Interviewer: The target is the ECF RNA polymerase sigma factor SigK: MSEAIEHSEKLLVSELKNGNEKAFRQLFDLYYQDIYGYSVSLLKSKEAAEENVQDVFMKVWQHRENLNLEQSFKAYIFTIARNQAFNCLNKAANDILLKEEIFYESQKSHEYGDYLIREADCKKLRKQAMKQLPPKRKQIFKMSRKKGMSYEEISQELGISINTVRNQMSKALESMRVFFQVHDEII

The starting nanobody, numbered sequentially, is: QVQLQESGGGLVQAGGSLRLSCAASGSTSRFVLMGWYRQAPGKQRELLASIYTLGVSVYADSVKDRFTISRDNAKNTVYLQINSLKPEDTAVYYCNSVLRLGRGNFADYWGQGTQVTVSS

In silico complex, binder last:
Amino acid sequence: MSEAIEHSEKLLVSELKNGNEKAFRQLFDLYYQDIYGYSVSLLKSKEAAEENVQDVFMKVWQHRENLNLEQSFKAYIFTIARNQAFNCLNKAANDILLKEEIFYESQKSHEYGDYLIREADCKKLRKQAMKQLPPKRKQIFKMSRKKGMSYEEISQELGISINTVRNQMSKALESMRVFFQVHDEII
Amino acid sequence: QVQLQESGGGLVQAGGSLRLSCAASGSTSRFVLMGWYRQAPGKQRELLASIYTLGVSVYADSVKDRFTISRDNAKNTVYLQINSLKPEDTAVYYCNSVLRLGRGNFADYWGQGTQVTVSS
Repeated sequence: MSEAIEHSEKLLVSELKNGNEKAFRQLFDLYYQDIYGYSVSLLKSKEAAEENVQDVFMKVWQHRENLNLEQSFKAYIFTIARNQAFNCLNKAANDILLKEEIFYESQKSHEYGDYLIREADCKKLRKQAMKQLPPKRKQIFKMSRKKGMSYEEISQELGISINTVRNQMSKALESMRVFFQVHDEII
Repeated sequence: QVQLQESGGGLVQAGGSLRLSCAASGSTSRFVLMGWYRQAPGKQRELLASIYTLGVSVYADSVKDRFTISRDNAKNTVYLQINSLKPEDTAVYYCNSVLRLGRGNFADYWGQGTQVTVSS
């Protein structure tokens, strides 16, 4: 436990609030690895995590004048990281969900402010999730979710039983749920 | 084993100056933060100034215009130039250094302190 970090950081965050770019770079340097590790644990993708970290610190800079010096800066940036990761996961899940399917926690992320996630970051997350599926399962999943085909239509087009289609979709959704599942590691 | 050794304290007349030094040994990693605190009798220890790895310095408002912190990373040494000294500056001055242990964890190390006495 470092008392010195807490005391010194309050003063450093005050400099950041006043627009000091060197203070910003120092806080980035101090916390980059922590936010990256947290983002990987939530997003299961190094590429998505890298972009999440950049977005966290961009938001910190953009909203620096509203920083509350009486609250933990560390807790603040981890909250932004979590909210943005949840928003990405929610967007990705909505793109590939069945009607009764993946249960999601997105309502909590609305409490922590603006999470304008860049669409390119979410596209990368969706691509990584799709890479986890075996080729036949991926094909069926795309036919259902991207092309909007019913299970009956897929069964007819591929020449397989409707039960096989349902089984493959069930396994695809399970794989997506596991991929998008997050750890609740709160600072 | 990390050890911090302060030097440069002593007796000085009001309006005078001192330069405090603190050499850190026993670490192969660079300290993420080095700083100076002081404690007067019967009072709590207070932060005066800190300096980060990238050279960014922060100061308590009470000393901002009179004290200057600097750091020599090659020597693992931190300095505090204290100018325009007042009797109220009389205290034991402590060096602090911080290492990162891992994700979100830090370790503090403290020197033994050096006495600064400002006479009127």

Nothing here is measured; all structures and binding effects are computational predictions.

What consequence does p.Val98Ala have for binding?

Designer: Predicted binding becomes stronger, and this mutant becomes the reference. Binder position 98, in CDR3, rests against target Ile5 with either side chain. Binder Arg100 gains a hydrogen bond to the target's Asp29 backbone, while binder Leu33 loses contact with target Ile5 and Ser8. The smaller alanine may let the interface settle differently, but these mixed changes offer no clear explanation.

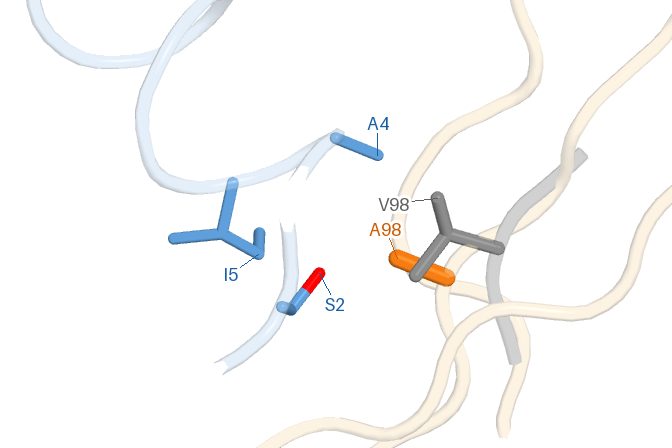
Binder p.Val98Ala beside target Ser2, Ala4 and Ile5, with the old side chain gray, the new one orange and target residues blue. The close-ups each come from a single predicted structure, whose polar contacts are dashed; the discussion ignores those that don't recur across predictions.

Interviewer: Are p.Thr53Asn, p.Arg103Val and p.Phe106Tyr together harmful or helpful?

Designer: Helpful, the predictions suggest, so all three carry forward. In CDR2, Thr53 only grazes target Gln26, whereas Asn53 hydrogen-bonds to it. In CDR3, position 103 exchanges a backbone hydrogen bond to target Asp34 for packing against Gln33 and Asp34. Tyr106 keeps the phenylalanine's contact with target Ile5 and adds a hydrogen bond to the Leu30 backbone. Better polar pairing may help, though no single mutation can take the credit.

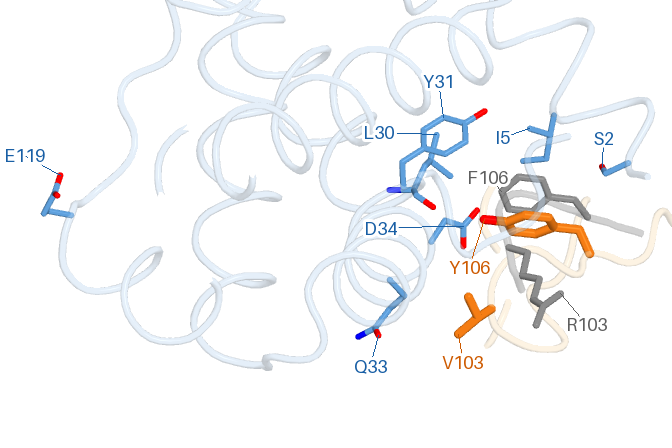
Binder p.Phe106Tyr and p.Arg103Val near target Ile5, Leu30, Gln33 and Asp34.

Interviewer: Do p.Val32Tyr, p.Tyr52Trp and p.Asn105Leu leave binding unchanged?

Designer: No, predicted binding goes up, making this the new reference. In CDR1, Tyr32 retains valine's packing on target Ile5 and Leu30 and adds hydrogen bonds to Gln26, Asp29 and the Leu30 backbone. In CDR2, Trp52 covers target Ser8, Leu12 and Gln26 as tyrosine does, but also reaches Ile5 and Leu30. Position 105 makes no lasting contact either way. The larger rings plausibly suit this mixed hydrophobic and polar surface, although their effects are not separated.

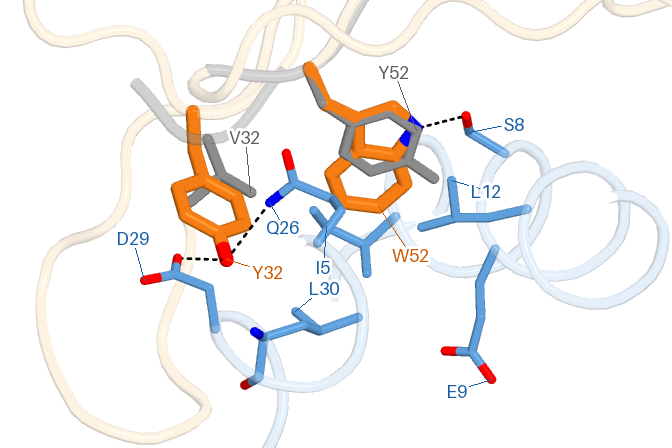
Binder p.Tyr52Trp and p.Val32Tyr among target Ile5, Ser8, Leu12, Gln26, Asp29 and Leu30.

Interviewer: Explain what p.Asp108Phe does to binding.

Designer: It is predicted to impair binding, so Asp108 stays. This CDR3 aspartate hydrogen-bonds to target Ser2 and the backbone of Glu3 and Ala4, where a helix begins. Phenylalanine lies against target Met1, Ser2, Ala4 and Ile5 but cannot make those bonds. A helix's first turn has free backbone NH groups, which probably suit a carboxylate better than a ring.

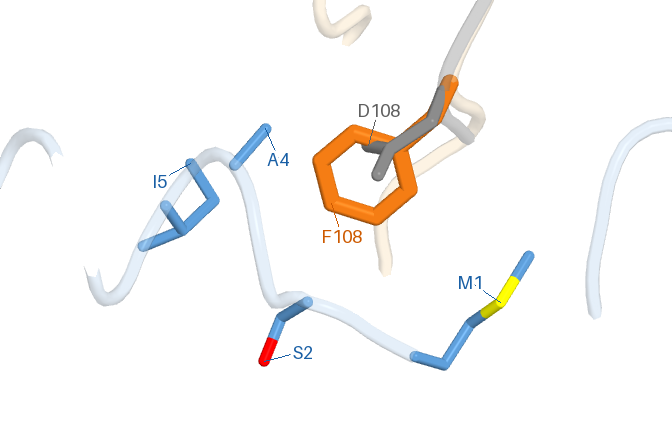
Binder p.Asp108Phe near target Met1, Ser2, Ala4 and Ile5, with the old binder laid onto the new pose.

Interviewer: Does the nanobody bind better with p.Tyr32Gln, p.Leu54Arg and p.Tyr59Asn?

Designer: No, far worse in the prediction, and the reference stands. Gln32 still touches target Ile5 and Leu30 but lacks the tyrosine's hydrogen bonds. In CDR2, Arg54 forms a salt bridge to target Asp29 while binder Arg100 loses its own, so the charge pairing merely changes hands. Position 59, also in CDR2, only brushes target Leu11 before and after. Losing Tyr32's bonds could matter, but the blame cannot be apportioned.

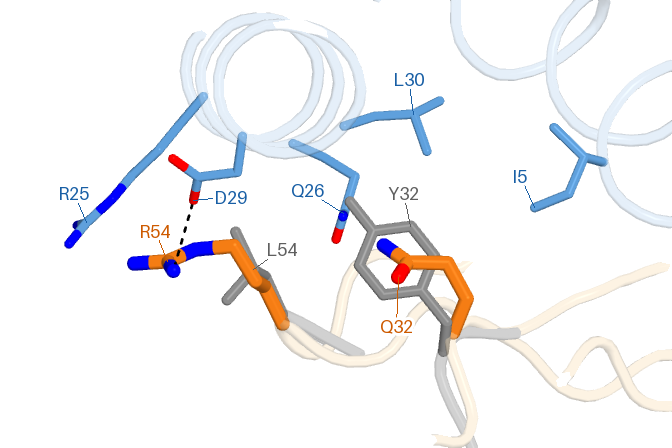
Binder p.Tyr32Gln and p.Leu54Arg near target Ile5, Gln26, Asp29 and Leu30, with the old binder laid onto the new pose.

Interviewer: What consequence does the reversion p.Ala98Val have?

Designer: Essentially none; predicted binding is about the same, and Ala98 is kept. Both residues contact target Ile5. The hydrogen bonds from binder Tyr37 to target His7 and from binder Asp108 to the target's Glu3 backbone disappear without evident cost. Alanine's earlier advantage therefore seems to depend on the surrounding residues.

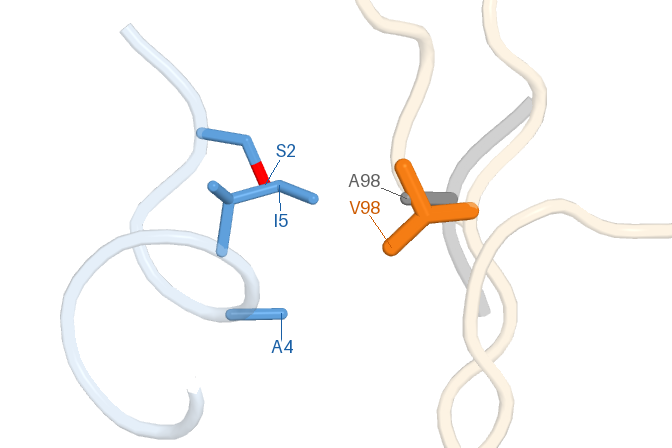
Binder p.Ala98Val beside target Ser2, Ala4 and Ile5, with the old binder laid onto the new pose.

Interviewer: Is p.Trp52Glu harmful or helpful?

Designer: Very harmful, by prediction, and it is discarded. No reliable binding arrangement emerges, so the new contacts are unknown. The binder's tryptophan spans target Ile5, Leu12, Gln26 and Leu30 and hydrogen-bonds to Ser8. Glutamate would presumably leave much of that patch uncovered and put a charge among hydrophobic side chains.

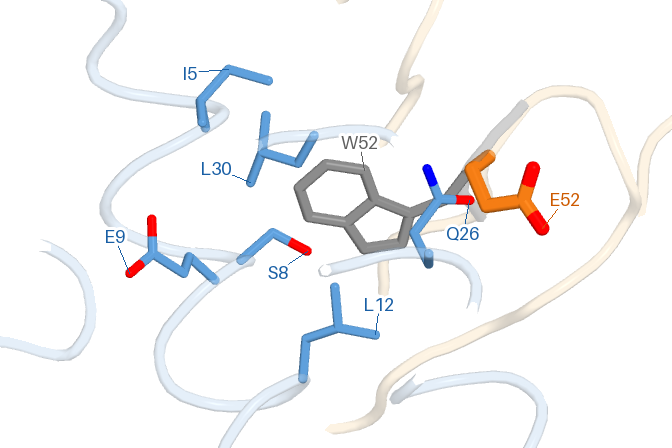
Binder p.Trp52Glu laid onto the reference pose near target Ile5, Ser8, Leu12, Gln26 and Leu30.

Interviewer: Do p.Leu33Phe, p.Val56Ile and p.Gly104Val leave binding unchanged?

Designer: No, predicted binding falls sharply, with no convincing complex, and none is kept. In the reference, Leu33 of CDR1 fits against target Ala4, Ile5 and Ser8. Val56 of CDR2 meets target Leu12, Lys22 and Gln26, and Gly104 of CDR3 skims Asp34. Each mutation adds bulk, so crowding is plausible, and replacing glycine may also strain the loop.

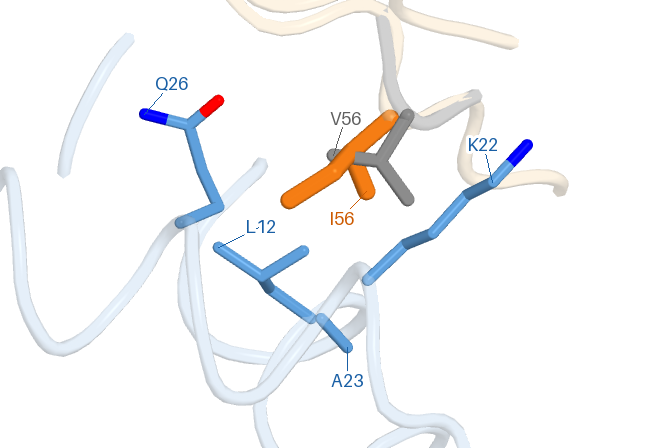
Binder p.Val56Ile laid onto the reference pose near target Leu12, Lys22, Ala23 and Gln26.

Interviewer: Explain what p.Leu33Phe does alongside p.Gly55Val and p.Ala98Asn.

Designer: The combination is predicted to impair binding severely and is dropped. The nanobody again has no dependable placement. Asn98 would bring a polar amide to target Ile5, while Val55 would stiffen CDR2 where glycine hardly reaches target Gln26. Phe33 is shared with the previous mutant, which casts suspicion on a large ring there without isolating it.

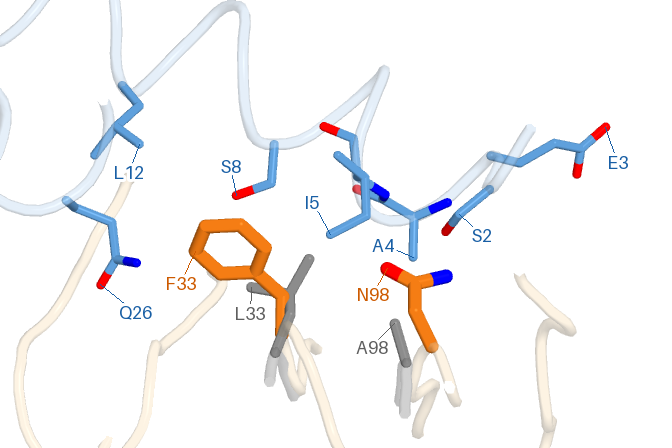
Binder p.Leu33Phe and p.Ala98Asn laid onto the reference pose near target Ala4, Ile5 and Ser8.

Interviewer: Is binding better with p.Tyr32Leu, p.Ser50Asn and p.Tyr59Lys?

Designer: No, it is computed to be much worse, so the reference holds. Of the tyrosine's contacts, Leu32 keeps only the packing on target Leu30. In CDR2, Asn50 touches target Ser8 without serine's hydrogen bond, and Lys59 has no persistent contact. Binder Arg100 also moves its salt bridge from target Asp29 to Asp34. The lost hydrogen bonds may contribute, but so may the change at 59.

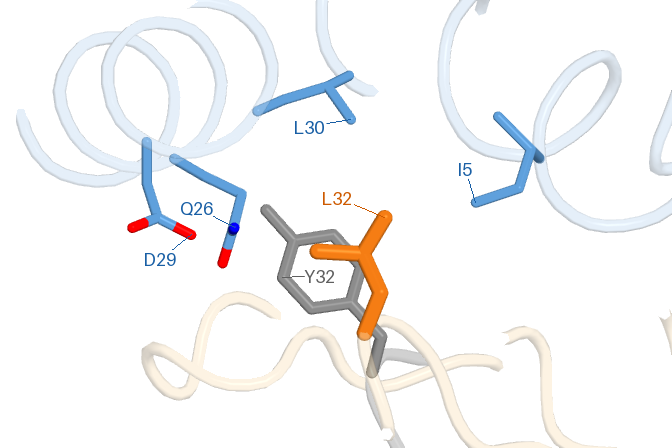
Binder p.Tyr32Leu near target Ile5, Gln26, Asp29 and Leu30.

Interviewer: What consequence does p.Tyr59Met have on its own?

Designer: Predicted binding becomes far weaker, and Tyr59 stays. Its faint contact with target Leu11 vanishes, which hardly explains so large an effect. The nanobody also shifts on the target, and its Trp52 loses the hydrogen bond to target Ser8. Tyr59 may support the binder's own shape, so the earlier mutants that replace it could be suffering for that reason too.

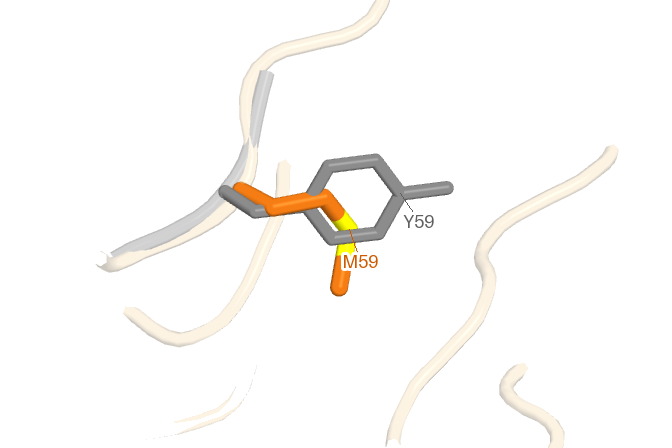
Binder p.Tyr59Met, with the old binder laid onto the new pose and no target residue near enough to draw.

Interviewer: Is p.Val103Tyr harmful or helpful?

Designer: Neither, according to the prediction, and valine is retained. Binder Val103 leans on target Gln33 and Asp34, whereas tyrosine finds no stable partner. That packing apparently contributes little.

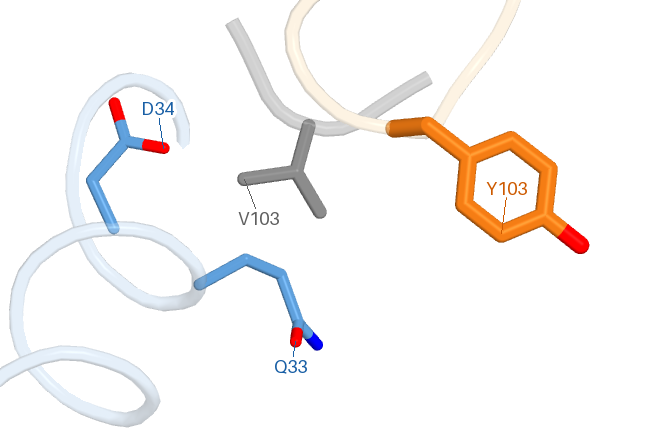
Binder p.Val103Tyr near target Gln33 and Asp34.

Interviewer: Do p.Tyr59Phe, p.Ala98Met and p.Val103Ser leave binding unchanged?

Designer: No, predicted binding drops steeply, without a trustworthy pose, and the mutant is set aside. Phe59 removes the hydroxyl from a sensitive binder position, Met98 may be too long for the space beside target Ile5, and Ser103 puts a small polar group by target Gln33 and Asp34. This mutant cannot distinguish their effects.

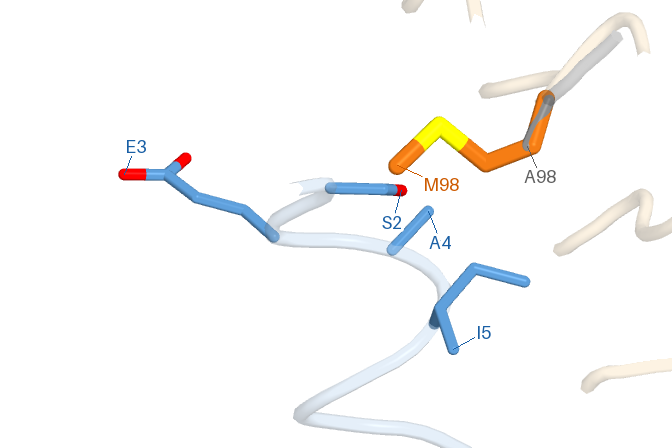
Binder p.Ala98Met laid onto the reference pose near target Ser2, Glu3, Ala4 and Ile5.

Interviewer: Explain what the reversion p.Tyr106Phe does.

Designer: It greatly impairs predicted binding, leaving no well-defined complex, so Tyr106 remains. Only a hydroxyl is removed. In the reference, this ring sits against target Ser2 and Ile5, and its earlier hydrogen bond to the target's Leu30 backbone is already gone, so the contacts do not explain the loss. The starting nanobody accommodates Phe106, suggesting that the need for tyrosine depends on the other mutations.

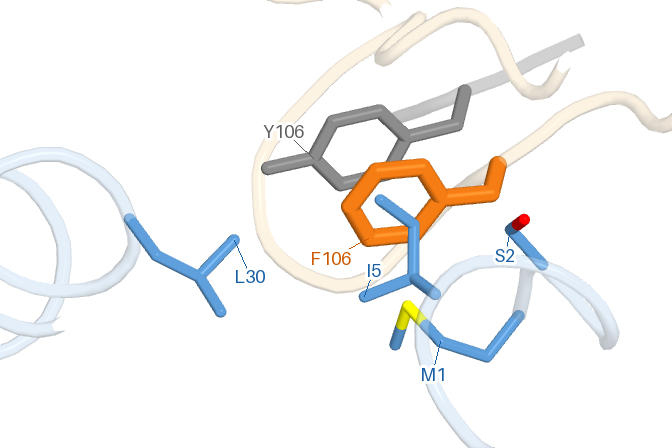
Binder p.Tyr106Phe laid onto the reference pose near target Met1, Ser2, Ile5 and Leu30.

Interviewer: Does the nanobody bind better with p.Tyr32Arg, p.Ser50Arg and p.Arg100Gly?

Designer: No, much worse by prediction; no credible pose is found, and the reference is unchanged. Arg32 replaces the ring against target Ile5 and Leu30, and Arg50 puts a long, charged side chain where serine bonds to target Ser8. Gly100 cannot supply arginine's salt bridge to target Asp29. Any of these could be responsible.

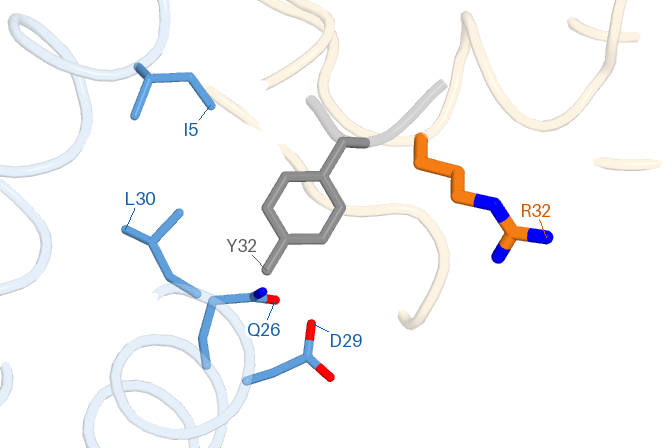
Binder p.Tyr32Arg laid onto the reference pose near target Ile5, Gln26, Asp29 and Leu30.

Interviewer: What consequence does p.Val103Ser have alone?

Designer: Little or none; predicted binding is about the same, and Val103 stays. Serine trades packing on target Gln33 and Asp34 for a hydrogen bond to Asp34. This tolerance suggests that the earlier triple mutant containing Ser103 suffers mainly from p.Tyr59Phe, p.Ala98Met or both.

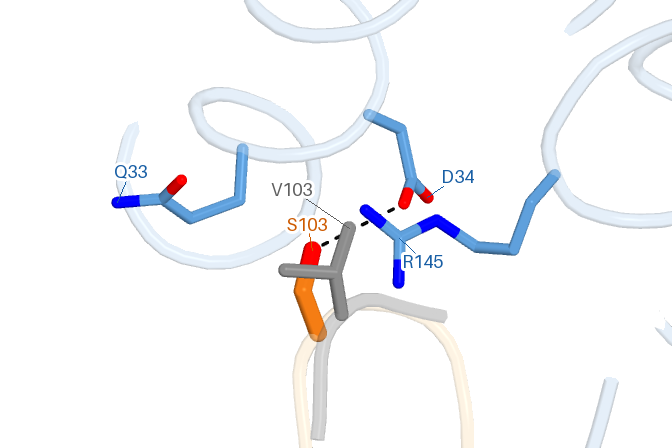
Binder p.Val103Ser near target Gln33, Asp34 and Arg145, with the old binder laid onto the new pose.

Interviewer: Which design comes out best overall?

Designer: The third mutant, which carries p.Val32Tyr, p.Tyr52Trp, p.Thr53Asn, p.Val98Ala, p.Arg103Val, p.Asn105Leu and p.Phe106Tyr. It is predicted to bind far better than the starting nanobody, with a confidently modelled interface.

Its sequence is: QVQLQESGGGLVQAGGSLRLSCAASGSTSRFYLMGWYRQAPGKQRELLASIWNLGVSVYADSVKDRFTISRDNAKNTVYLQINSLKPEDTAVYYCNSALRLGVGLYADYWGQGTQVTVSS

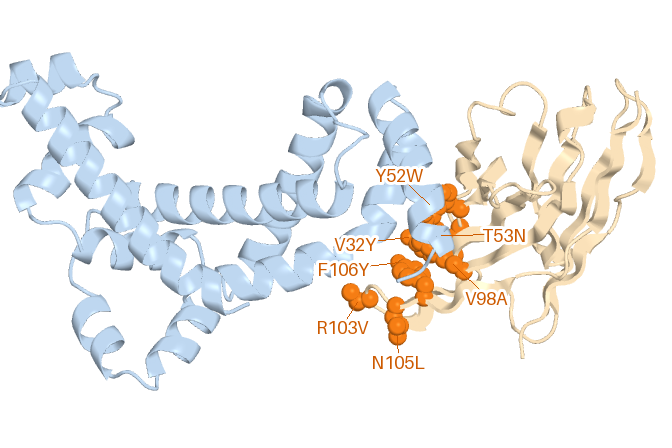
The whole final complex, with the target pale blue, the binder pale orange and side chains that differ from the start as orange spheres.

Interviewer: What does this target want from a binder?

Designer: The predictions favor aromatic cover for the helical patch around target Ile5, Leu12 and Leu30, with polar partners along its edges. Binder Trp52 supplies much of the cover, while Tyr32 combines packing with hydrogen bonds to target Gln26 and Asp29. The best design also pairs binder Ser50 with target Ser8, Asn53 with Gln26 and Arg100 with Asp29, though these are never changed alone. Binder Asp108 suits the start of the target's first helix, and a small alanine or valine at 98 fits beside target Ile5. Tyrosine is preferred at binder positions 59 and 106 for reasons the contacts leave unclear, whereas 103 accepts valine, tyrosine or serine.

The predictions argue against glutamate at binder position 52, phenylalanine at 106 or 108, and methionine at 59. More tentatively, since the evidence comes from combined mutations, they discourage replacing the binder's Tyr32 or adding bulk at 33 and 50.